The chemical problem at this site on pyrroline-5-carboxylate reductase is how to cover a surface that mixes greasy and polar groups. A helix presents serine and threonine hydroxyls among leucine, methionine and valine side chains, and the strand and loops beside it offer backbone groups and a glutamate. Burying nonpolar surface is generally favorable, but each polar group buried with it gives up water and needs a new partner.

The target sequence is: MKATLSQAISTKLFVSILAGTTLEVLKQVGSVADLITLQCKIQFGKLCEVITGARVIRVMANTPMLVGAGVSVYAGGHNATSEDLTMVGSLLSVVGISEMVPEYLINAAGALAGCGPAFVYIIIEALSDGAVKMGLPRAMATQFSAQTVLGAAKMVLQTGKHPAQLKDEVCSAGGSTITGVHAMECGGVRNALMNAVEAAAIRSAELCPKK

The starting binder is an antibody Fv: VH: QVQLVQSGAEVKKPGASVKVSCKASGYTYTSYFISWVRQAPGQGLEWMGVIASDGKASYAQKLQGRVTMTTDTSTSTAYMELRSLRSDDTAVYYCARYRNGGLDVWGQGTTVTVSS VL: DIQMTQSPSSLSASVGDRVTITCRASEDILMVLSWYQQKPGKAPKLLIYAANRLQTGVPSRFSGSGSGTDFTLTISSLQPEDFATYYCQQFLRSHTFGQGTKLEIK

Predicted complex (target, then binder):
């Protein structure tokens, strides 16, 4: 009945993934993710209504799943069972965080998770540029910036501490860290990131075919 | 705080039924599943089943036909009913939240004693 | 149902020791496995999910590894609070548990 991921096709379970790059990424992850790539042609939002009686799960995953650090959200169609949903959620957790959401939230969560990597790539580039300006070779600046972002994210996820607490723990009195944080506040970094998420979410909603 | 709070201990006779409640708080109840797990005295954990917030449930094969899991989203409460009780159903019954491939939050447990 | 078999059933160790507990599935479960710690009279606590991912708030001395049918929980340097019973659980189908491994102080 099972044995390999290719056997999942015979179970008549369809996993609907948002089209495009996500399917290409899943193929590159290899055989462990083969189940997730079953249904690239099924249009979002209409699958359950067109395929009467079919068991369908919609998935939105982001490209960092390629390195096991993805964010995935999923929702069950009309006929999906609790076993279907827990199986897919557990498989997605192998390549990152997975969360079940109501179907109407897949597009909103996709704005953060799907677009968020691009926002973070810009942050990494900006940190690297700042370090180069201060004398670091480009290769070192980019490597250190990426590693610093990775480490900070791991601290938030693994400790469960509020990001504000973790930030304060790095800031010594009158030190270089708090001086840099103040410069970030002067540059409006919080506002820029909040606006980016909002703009992406609004644009994602505009692309939704349903009125 | 994320919490699961279960109903109190029960003493039952063989052949009776028991219904244990599990009230969730501190999270969006409809986004997660509730699993039921029991543990007989001195024994390991035994999975009983899982229920989605829409009421769809899957049960352990051993218990199929004797167990019913239900949910009430208006009160964020899951229920597990075990019928035709036997003395070997004496156990602590736990509810736990399924999330992301694990049971990350557990109720305090409900002791059910089945004795003649 | 998928049977999960843990080894050893019990072991004794001292504070500071490195401990390894194994779990074997009767069929391929990919990496869909979690590890729990349970102290007497308490509910279990999630340690590891997806075979090797550390749950929030769990000390880094705990780690998991394996895929397919063979899985390992490692505690790199035992602390006094680590003496407990440990369980594995699979989530591919029917979400079965291993029988448990009791870790005692020696």
């Amino acid at each position: 009945m099972k044995a390999t991921l290719s056997q999942a096709i015979s179970t008549k379970l369809f996993v609907s993934i948002l089209a495009g790059t996500t399917l290409e990424v899943l193929k590159q992850v290899g055989s462990v993710a083969d189940l997730i790539t079953l249904q690239c042609k099924i249009q979002f939002g209409k699958l359950c209504e067109v395929i009467t009686g079919a068991r369908v799960i919609r998935v939105m995953a982001n490209t960092p799943m390629l390195v096991g650090a993805g964010v995935s959200v999923y929702a069950g169609g009309h006929n999906a069972t609790s076993e279907d949903l827990t199986m897919v959620g557990s498989l997605l957790s192998v390549v990152g965080i997975s969360e079940m959401v109501p179907e109407y939230l897949i597009n909103a969560a996709g704005a953060l998770a799907g677009c968020g990597p691009a926002f973070v790539y810009i942050i990494i580039e900006a940190l690297s540029d700042g370090a180069v300006k201060m004398g670091l070779p480009r290769a070192m600046a980019t490597q250190f910036s990426a590693q610093t972002v990775l480490g900070a994210a791991k601290m938030v996820l693994q400790t469960g501490k509020h990001p504000a607490q973790l930030k304060d723990e790095v800031c010594s009195a009158g030190g270089s860290t708090i001086t840099g944080v103040h410069a970030m506040e002067c540059g409006g970094v919080r506002n820029a990131l909040m606006n980016a998420v909002e703009a992406a979410a609004i644009r994602s909603a505009e692309l939704c075919p349903k009125k | 705080q994320v919490q699961l709070v279960q109903s109190g201990a029960e003493v039952k006779k063989p052949g009776a039924s028991v219904k244990v409640s599990c009230k969730a708080s501190g999270y969006t109840y409809t986004s997660y599943f509730i699993s039921w797990v029991r543990q007989a005295p001195g024994q390991g954990l035994e999975w009983m089943g899982v229920i989605a917030s829409d009421g769809k449930a899957s049960y352990a094969q051993k218990l199929q036909g004797r167990v019913t899991m239900t949910t009430d989203t208006s009160t964020s409460t899951a229920y597990m009913e075990l019928r035709s009780l036997r003395s070997d159903d004496t156990a602590v019954y736990y509810c736990a939240r399924y999330r992301n491939g694990g049971l990350d939050v557990w109720g305090q447990g409900t002791t059910v004693t089945v004795s003649s | 149902d998928i049977q999960m078999t843990q080894s050893p059933s019990s072991l004794s160790a001292s504070v500071g020791d490195r401990v390894t507990i194994t779990c074997r599935a009767s069929e391929d479960i990919l990496m869909v496995l979690s590890w729990y710690q349970q102290k007497p009279g308490k509910a279990p606590k999630l340690l590891i999910y997806a075979a090797n991912r550390l749950q929030t708030g769990v000390p880094s001395r705990f780690s998991g590894s394996g895929s397919g049918t063979d899985f390992t929980l490692t505690i790199s340097s035992l602390q006094p609070e680590d003496f407990a019973t440990y369980y594995c659980q699979q989530f591919l189908r029917s979400h079965t548990f291993g029988q448990g491994t009791k870790l005692e102080i020696k």

All structures and binding effects described here are computed, not measured. Residues are numbered sequentially along each chain, not by an antibody convention. Each step edits the reference, the best design so far, and is compared with it.

The first step is light-chain L92Y, and with it in place the binder is predicted to match the reference. This CDR-L3 leucine rests against target M87, and tyrosine does the same, so the position seems to accept either an aliphatic or an aromatic partner for the methionine. A few contacts shift elsewhere without net benefit, and the leucine stays.

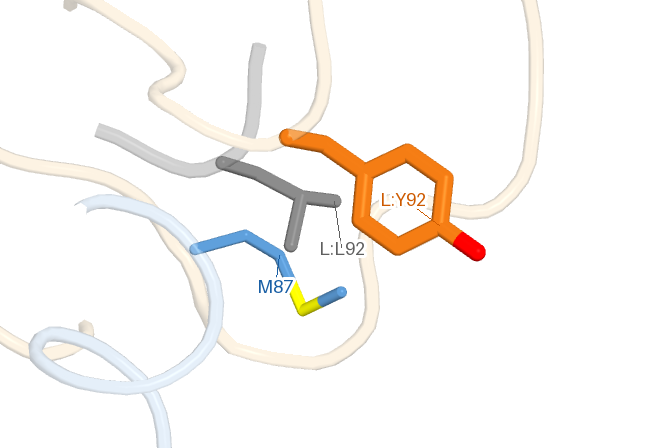
Light-chain L92Y is shown beside target M87, with the old side chain gray, the new one orange and target residues blue, as in all the close-ups. Here and below, any dashes link polar atoms that lie close in one sampled model; the discussion ignores those that don't recur across predictions.

The heavy-chain Y98S variant is predicted to bind worse. In the reference, this CDR-H3 tyrosine lies against target T86 and hydrogen-bonds to the backbone of T86 and S90, as well as to the S90 side chain. The variant cannot be placed reliably on the target, so its contacts are unknown. Serine keeps a hydroxyl, but presumably lacks the ring that carries it to the helix and supplies packing.

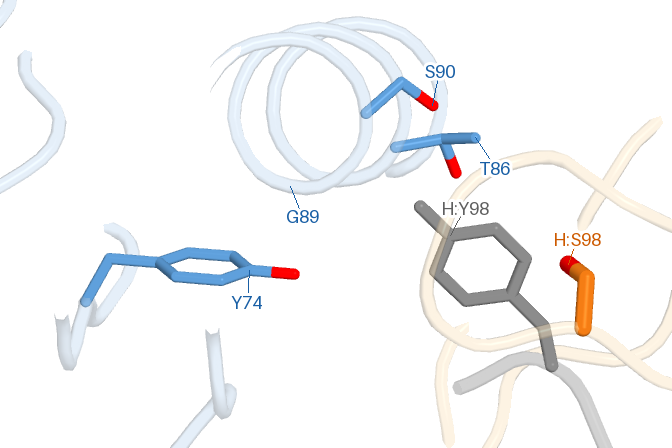
Heavy-chain Y98S is shown with target Y74, T86, G89 and S90.

When heavy-chain K56A + light-chain R53I is introduced, the modelled complex is much weaker. The CDR-H2 lysine hydrogen-bonds to the backbone of target H78 and A80, and the CDR-L2 arginine to that of target G68, S93 and V94. Neither new side chain can donate a hydrogen bond to a carbonyl, which may be the trouble. No dependable binding geometry emerges, and the loss cannot be divided between the edits.

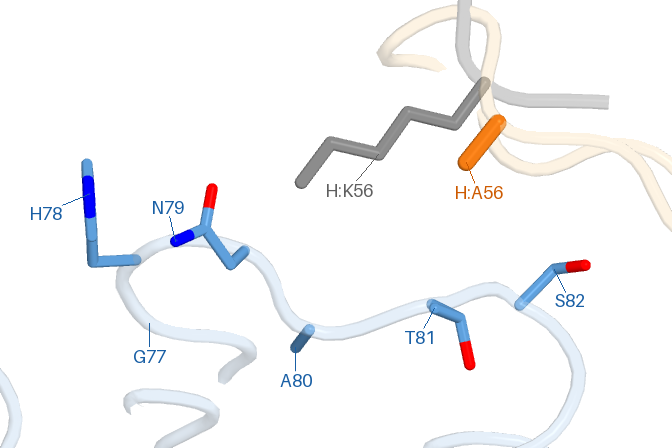
Heavy-chain K56A is shown along the target stretch from G77 to S82.

With heavy-chain S58Y in place, the target is engaged about as well as by the reference, according to the prediction. The CDR-H2 serine hydrogen-bonds to target S82, whereas the longer tyrosine bonds to and packs against the neighboring E83. One interaction is apparently traded for another of similar worth, and the serine is retained.

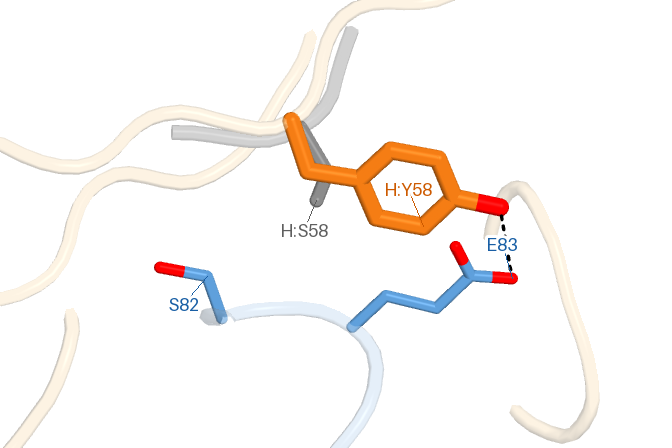
Heavy-chain S58Y is shown with target S82 and E83.

Carrying light-chain V32L + F91I, the binder is expected to bind worse than the reference. V32, in CDR-L1, sits against target S90 and L91, while light-chain F91, in CDR-L3, only grazes target M87 and S90. Both positions stay hydrophobic, which suggests that shape matters here too. The variant's placement is too uncertain to show which edit is responsible.

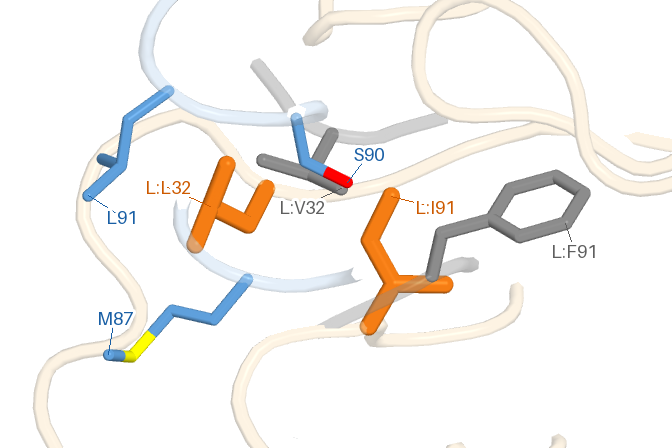
Light-chain V32L + F91I is shown with target M87, S90 and L91.

The predicted effect of heavy-chain S58A + Y98H is to reduce binding. Alanine gives up the hydroxyl that bonds to target S82. Histidine keeps a ring, but is shorter than tyrosine and may not reach the same partners at target T86 and S90. No trustworthy model of the complex results, and neither edit is isolated, though the outcome agrees with Y98S in suggesting that tyrosine is hard to replace.

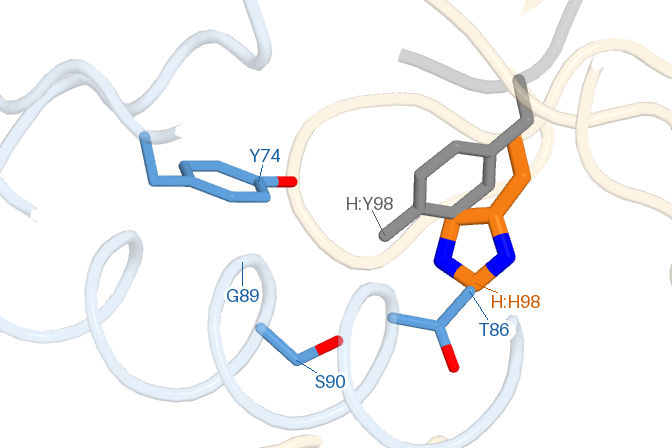
Heavy-chain Y98H is shown with target Y74, T86, G89 and S90.

With light-chain V32I in place, the modelled binder appears to equal the reference. Isoleucine meets target S90 and L91 just as valine does. It shares valine's branch at the beta carbon, so it plausibly preserves the fit while its extra carbon adds little. The starting design remains the reference.

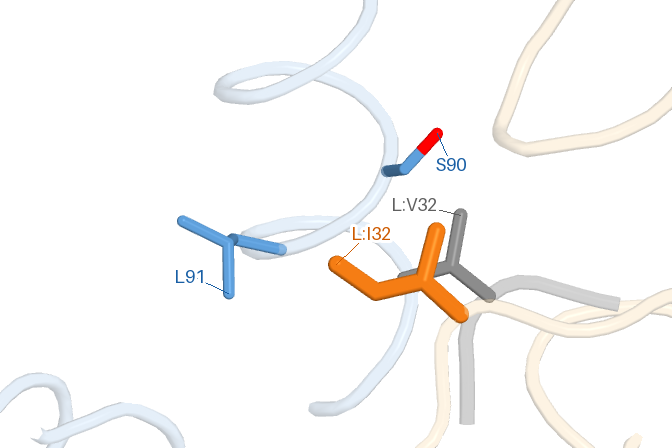
Light-chain V32I is shown against target S90 and L91.

The heavy-chain R99T + light-chain L30P variant probably binds worse, as computed. The CDR-H3 arginine forms a salt bridge with target E99, which a short, neutral threonine cannot replace. The CDR-L1 leucine only brushes target L91, but proline restricts the backbone and could distort that loop. Either could explain the loss, and the prediction settles on no clear arrangement that would separate them.

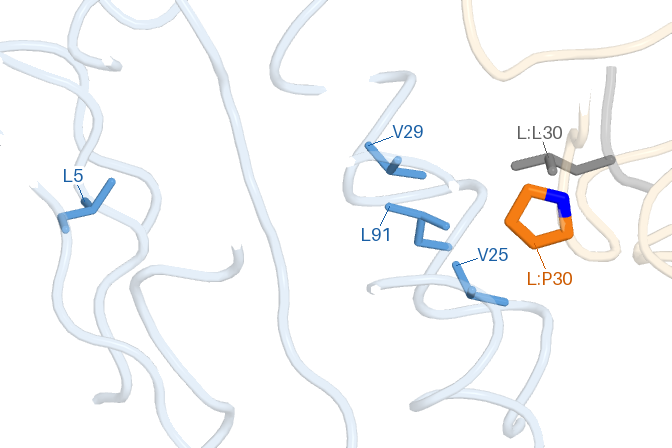
Light-chain L30P is shown with target L5, V25, V29 and L91.

When heavy-chain N100Q + light-chain L30F is introduced, the predicted complex is tighter. In CDR-H3, asparagine packs against target I97 and hydrogen-bonds to both the side chain and the backbone of S98. Glutamine, one carbon longer, keeps the I97 contact and the backbone bond, packs against S98 in place of bonding to its side chain, and bonds through its own backbone to target S93. Phenylalanine, meanwhile, turns the glancing contact with target L91 into real packing.

Both edits plausibly improve the fit, but neither is tested alone. Light-chain T56 and G57 lose their bonds to target L157 and Q158, which therefore look dispensable. This design becomes the reference, and both edits carry forward.

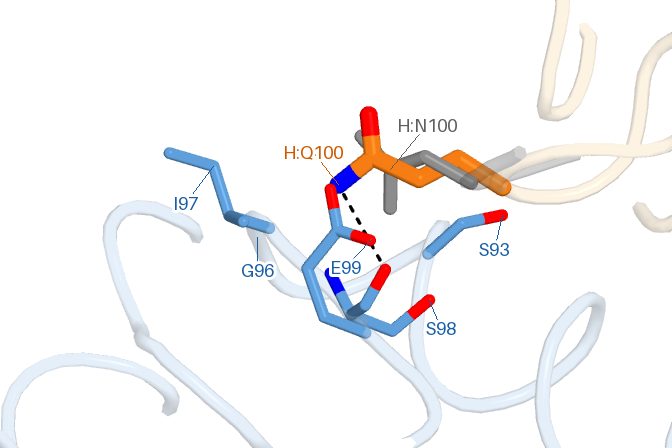
Heavy-chain N100Q is shown with target S93, G96, I97, S98 and E99.

With heavy-chain F33W in place, the target is predicted to be engaged far worse than by the reference. This CDR-H1 phenylalanine nestles among target S82, L85, T86 and M100. The variant has no credible docked structure, so the cause must be inferred: a space that suits a single ring may be too tight for tryptophan's fused pair.

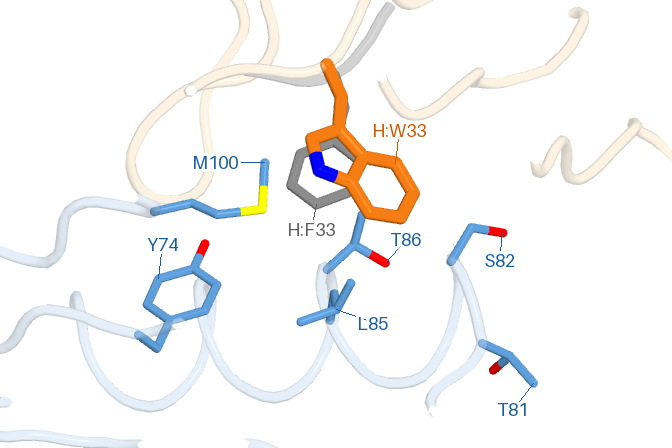
Heavy-chain F33W is shown among target Y74, T81, S82, L85, T86 and M100.

Carrying light-chain V32A + F91W, the binder binds far worse than the reference in the model. Alanine loses steady contact with the target, and tryptophan takes over the packing against target S90 and L91. The binder also shifts on the site. Heavy-chain S31 and G101 and light-chain R53 gain contacts, but heavy-chain F33 leaves target S82, and heavy-chain K56 and Y98 lose their bonds to the backbone of target A80 and T86, respectively. Moving bulk between positions seems to disturb the wider interface, although neither edit can be blamed alone.

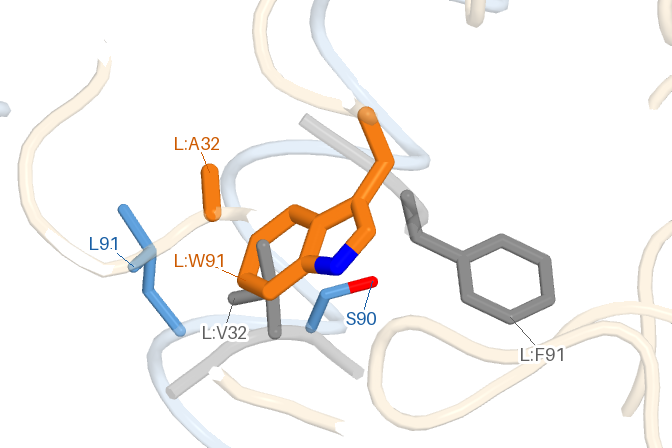
Light-chain V32A + F91W is shown with target S90 and L91.

What heavy-chain G101N does to predicted binding is reduce it sharply. The CDR-H3 glycine lightly touches target S90 and S93, and asparagine only skims S93. Light-chain L92 gains packing on target L91, while light-chain A50 loses target V94 and light-chain R53 loses its bond to target G68. These changes hardly explain so large a loss. The loop may need glycine's small size or its backbone freedom.

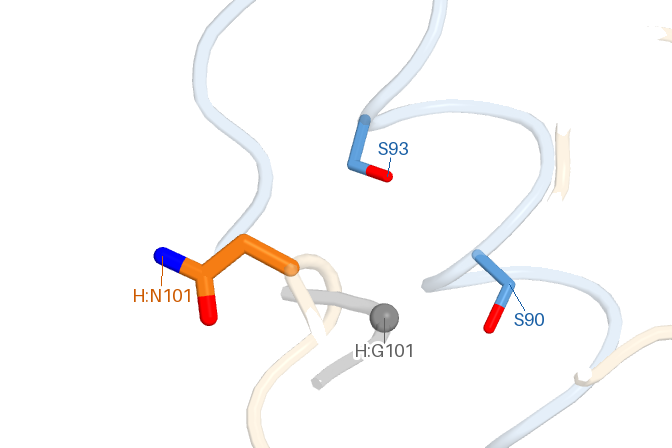
Heavy-chain G101N is shown with target S90 and S93.

With light-chain R53E in place, the binder is computed to fall far short of the reference. Arginine bonds to the backbone of target G68, S93 and V94, near the end of the helix, where carbonyl oxygens are typically exposed. Glutamate, an acceptor itself, makes no lasting contact, and a new bond from heavy-chain Q100 to the backbone of target G96 does not compensate. The position apparently needs a donor, ideally a positive one, which also fits the earlier pair containing R53I.

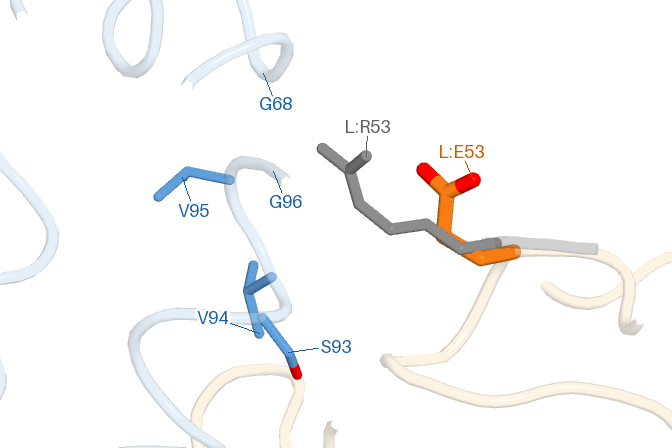
Light-chain R53E is shown with target G68, S93, V94, V95 and G96.

The heavy-chain G55Q variant is predicted to bind better. Glycine at this CDR-H2 position has no steady contact, whereas glutamine hydrogen-bonds to the backbone of target G76 and packs against L85. An amide on a short nonpolar stalk seems well suited to such mixed surroundings.

The neighbors rearrange too. Heavy-chain F33 trades target S82 for Y74, and heavy-chain A52 packs against target M100 and bonds through its backbone to S82. Heavy-chain K56 releases target H78 and A80, so those bonds are evidently not essential in this arrangement. The edit is kept.

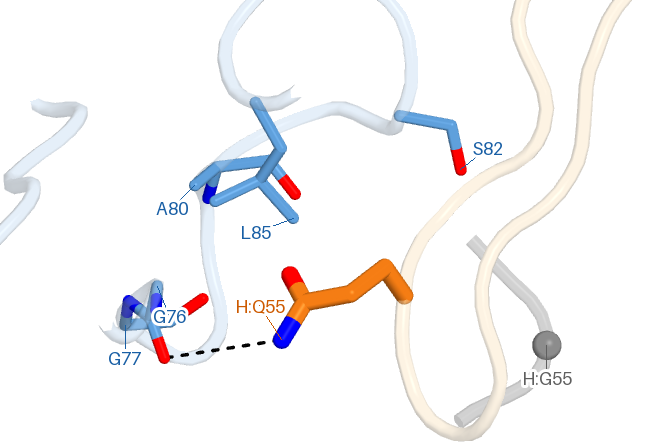
Heavy-chain G55Q is shown with target G76, G77, A80, S82 and L85, with the old binder laid onto the new pose.

The best design overall carries heavy-chain G55Q + N100Q and light-chain L30F. It is predicted to bind far better than the starting antibody, and its interface is modelled with confidence.

Its sequence is: VH: QVQLVQSGAEVKKPGASVKVSCKASGYTYTSYFISWVRQAPGQGLEWMGVIASDQKASYAQKLQGRVTMTTDTSTSTAYMELRSLRSDDTAVYYCARYRQGGLDVWGQGTTVTVSS VL: DIQMTQSPSSLSASVGDRVTITCRASEDIFMVLSWYQQKPGKAPKLLIYAANRLQTGVPSRFSGSGSGTDFTLTISSLQPEDFATYYCQQFLRSHTFGQGTKLEIK

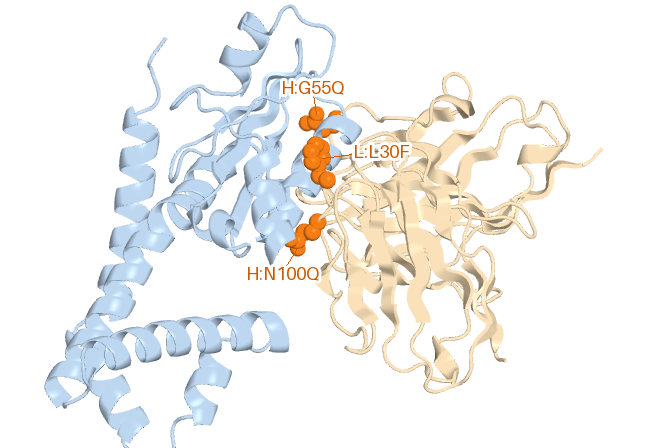
The whole final complex is shown with the target pale blue, the binder pale orange and the side chains that differ from the start as orange spheres.

The predictions favor a binder that fits the helix closely and satisfies the backbone around it. The best-supported positions are heavy-chain F33, a single ring against target Y74, L85, T86 and M100; heavy-chain Y98, a ring with a hydroxyl for target T86 and S90; and light-chain R53, a positive donor at the helix end. Glycine is preferred at heavy-chain 101, and valine or isoleucine at light-chain 32. Glutamine at heavy-chain 55 adds both packing and a backbone bond.

Heavy-chain Q100 against target I97 and S98 and light-chain F30 are favored as a pair, though F30 is not among the final model's firm contacts. Heavy-chain R99 keeps its salt bridge to target E99, but its worth is never tested alone. Heavy-chain 58 and light-chain 92 accept tyrosine without gain. The predictions argue against enlarging heavy-chain 33 or 101, shortening heavy-chain 98, making light-chain 53 acidic, or reshaping light-chain 32 and 91 together.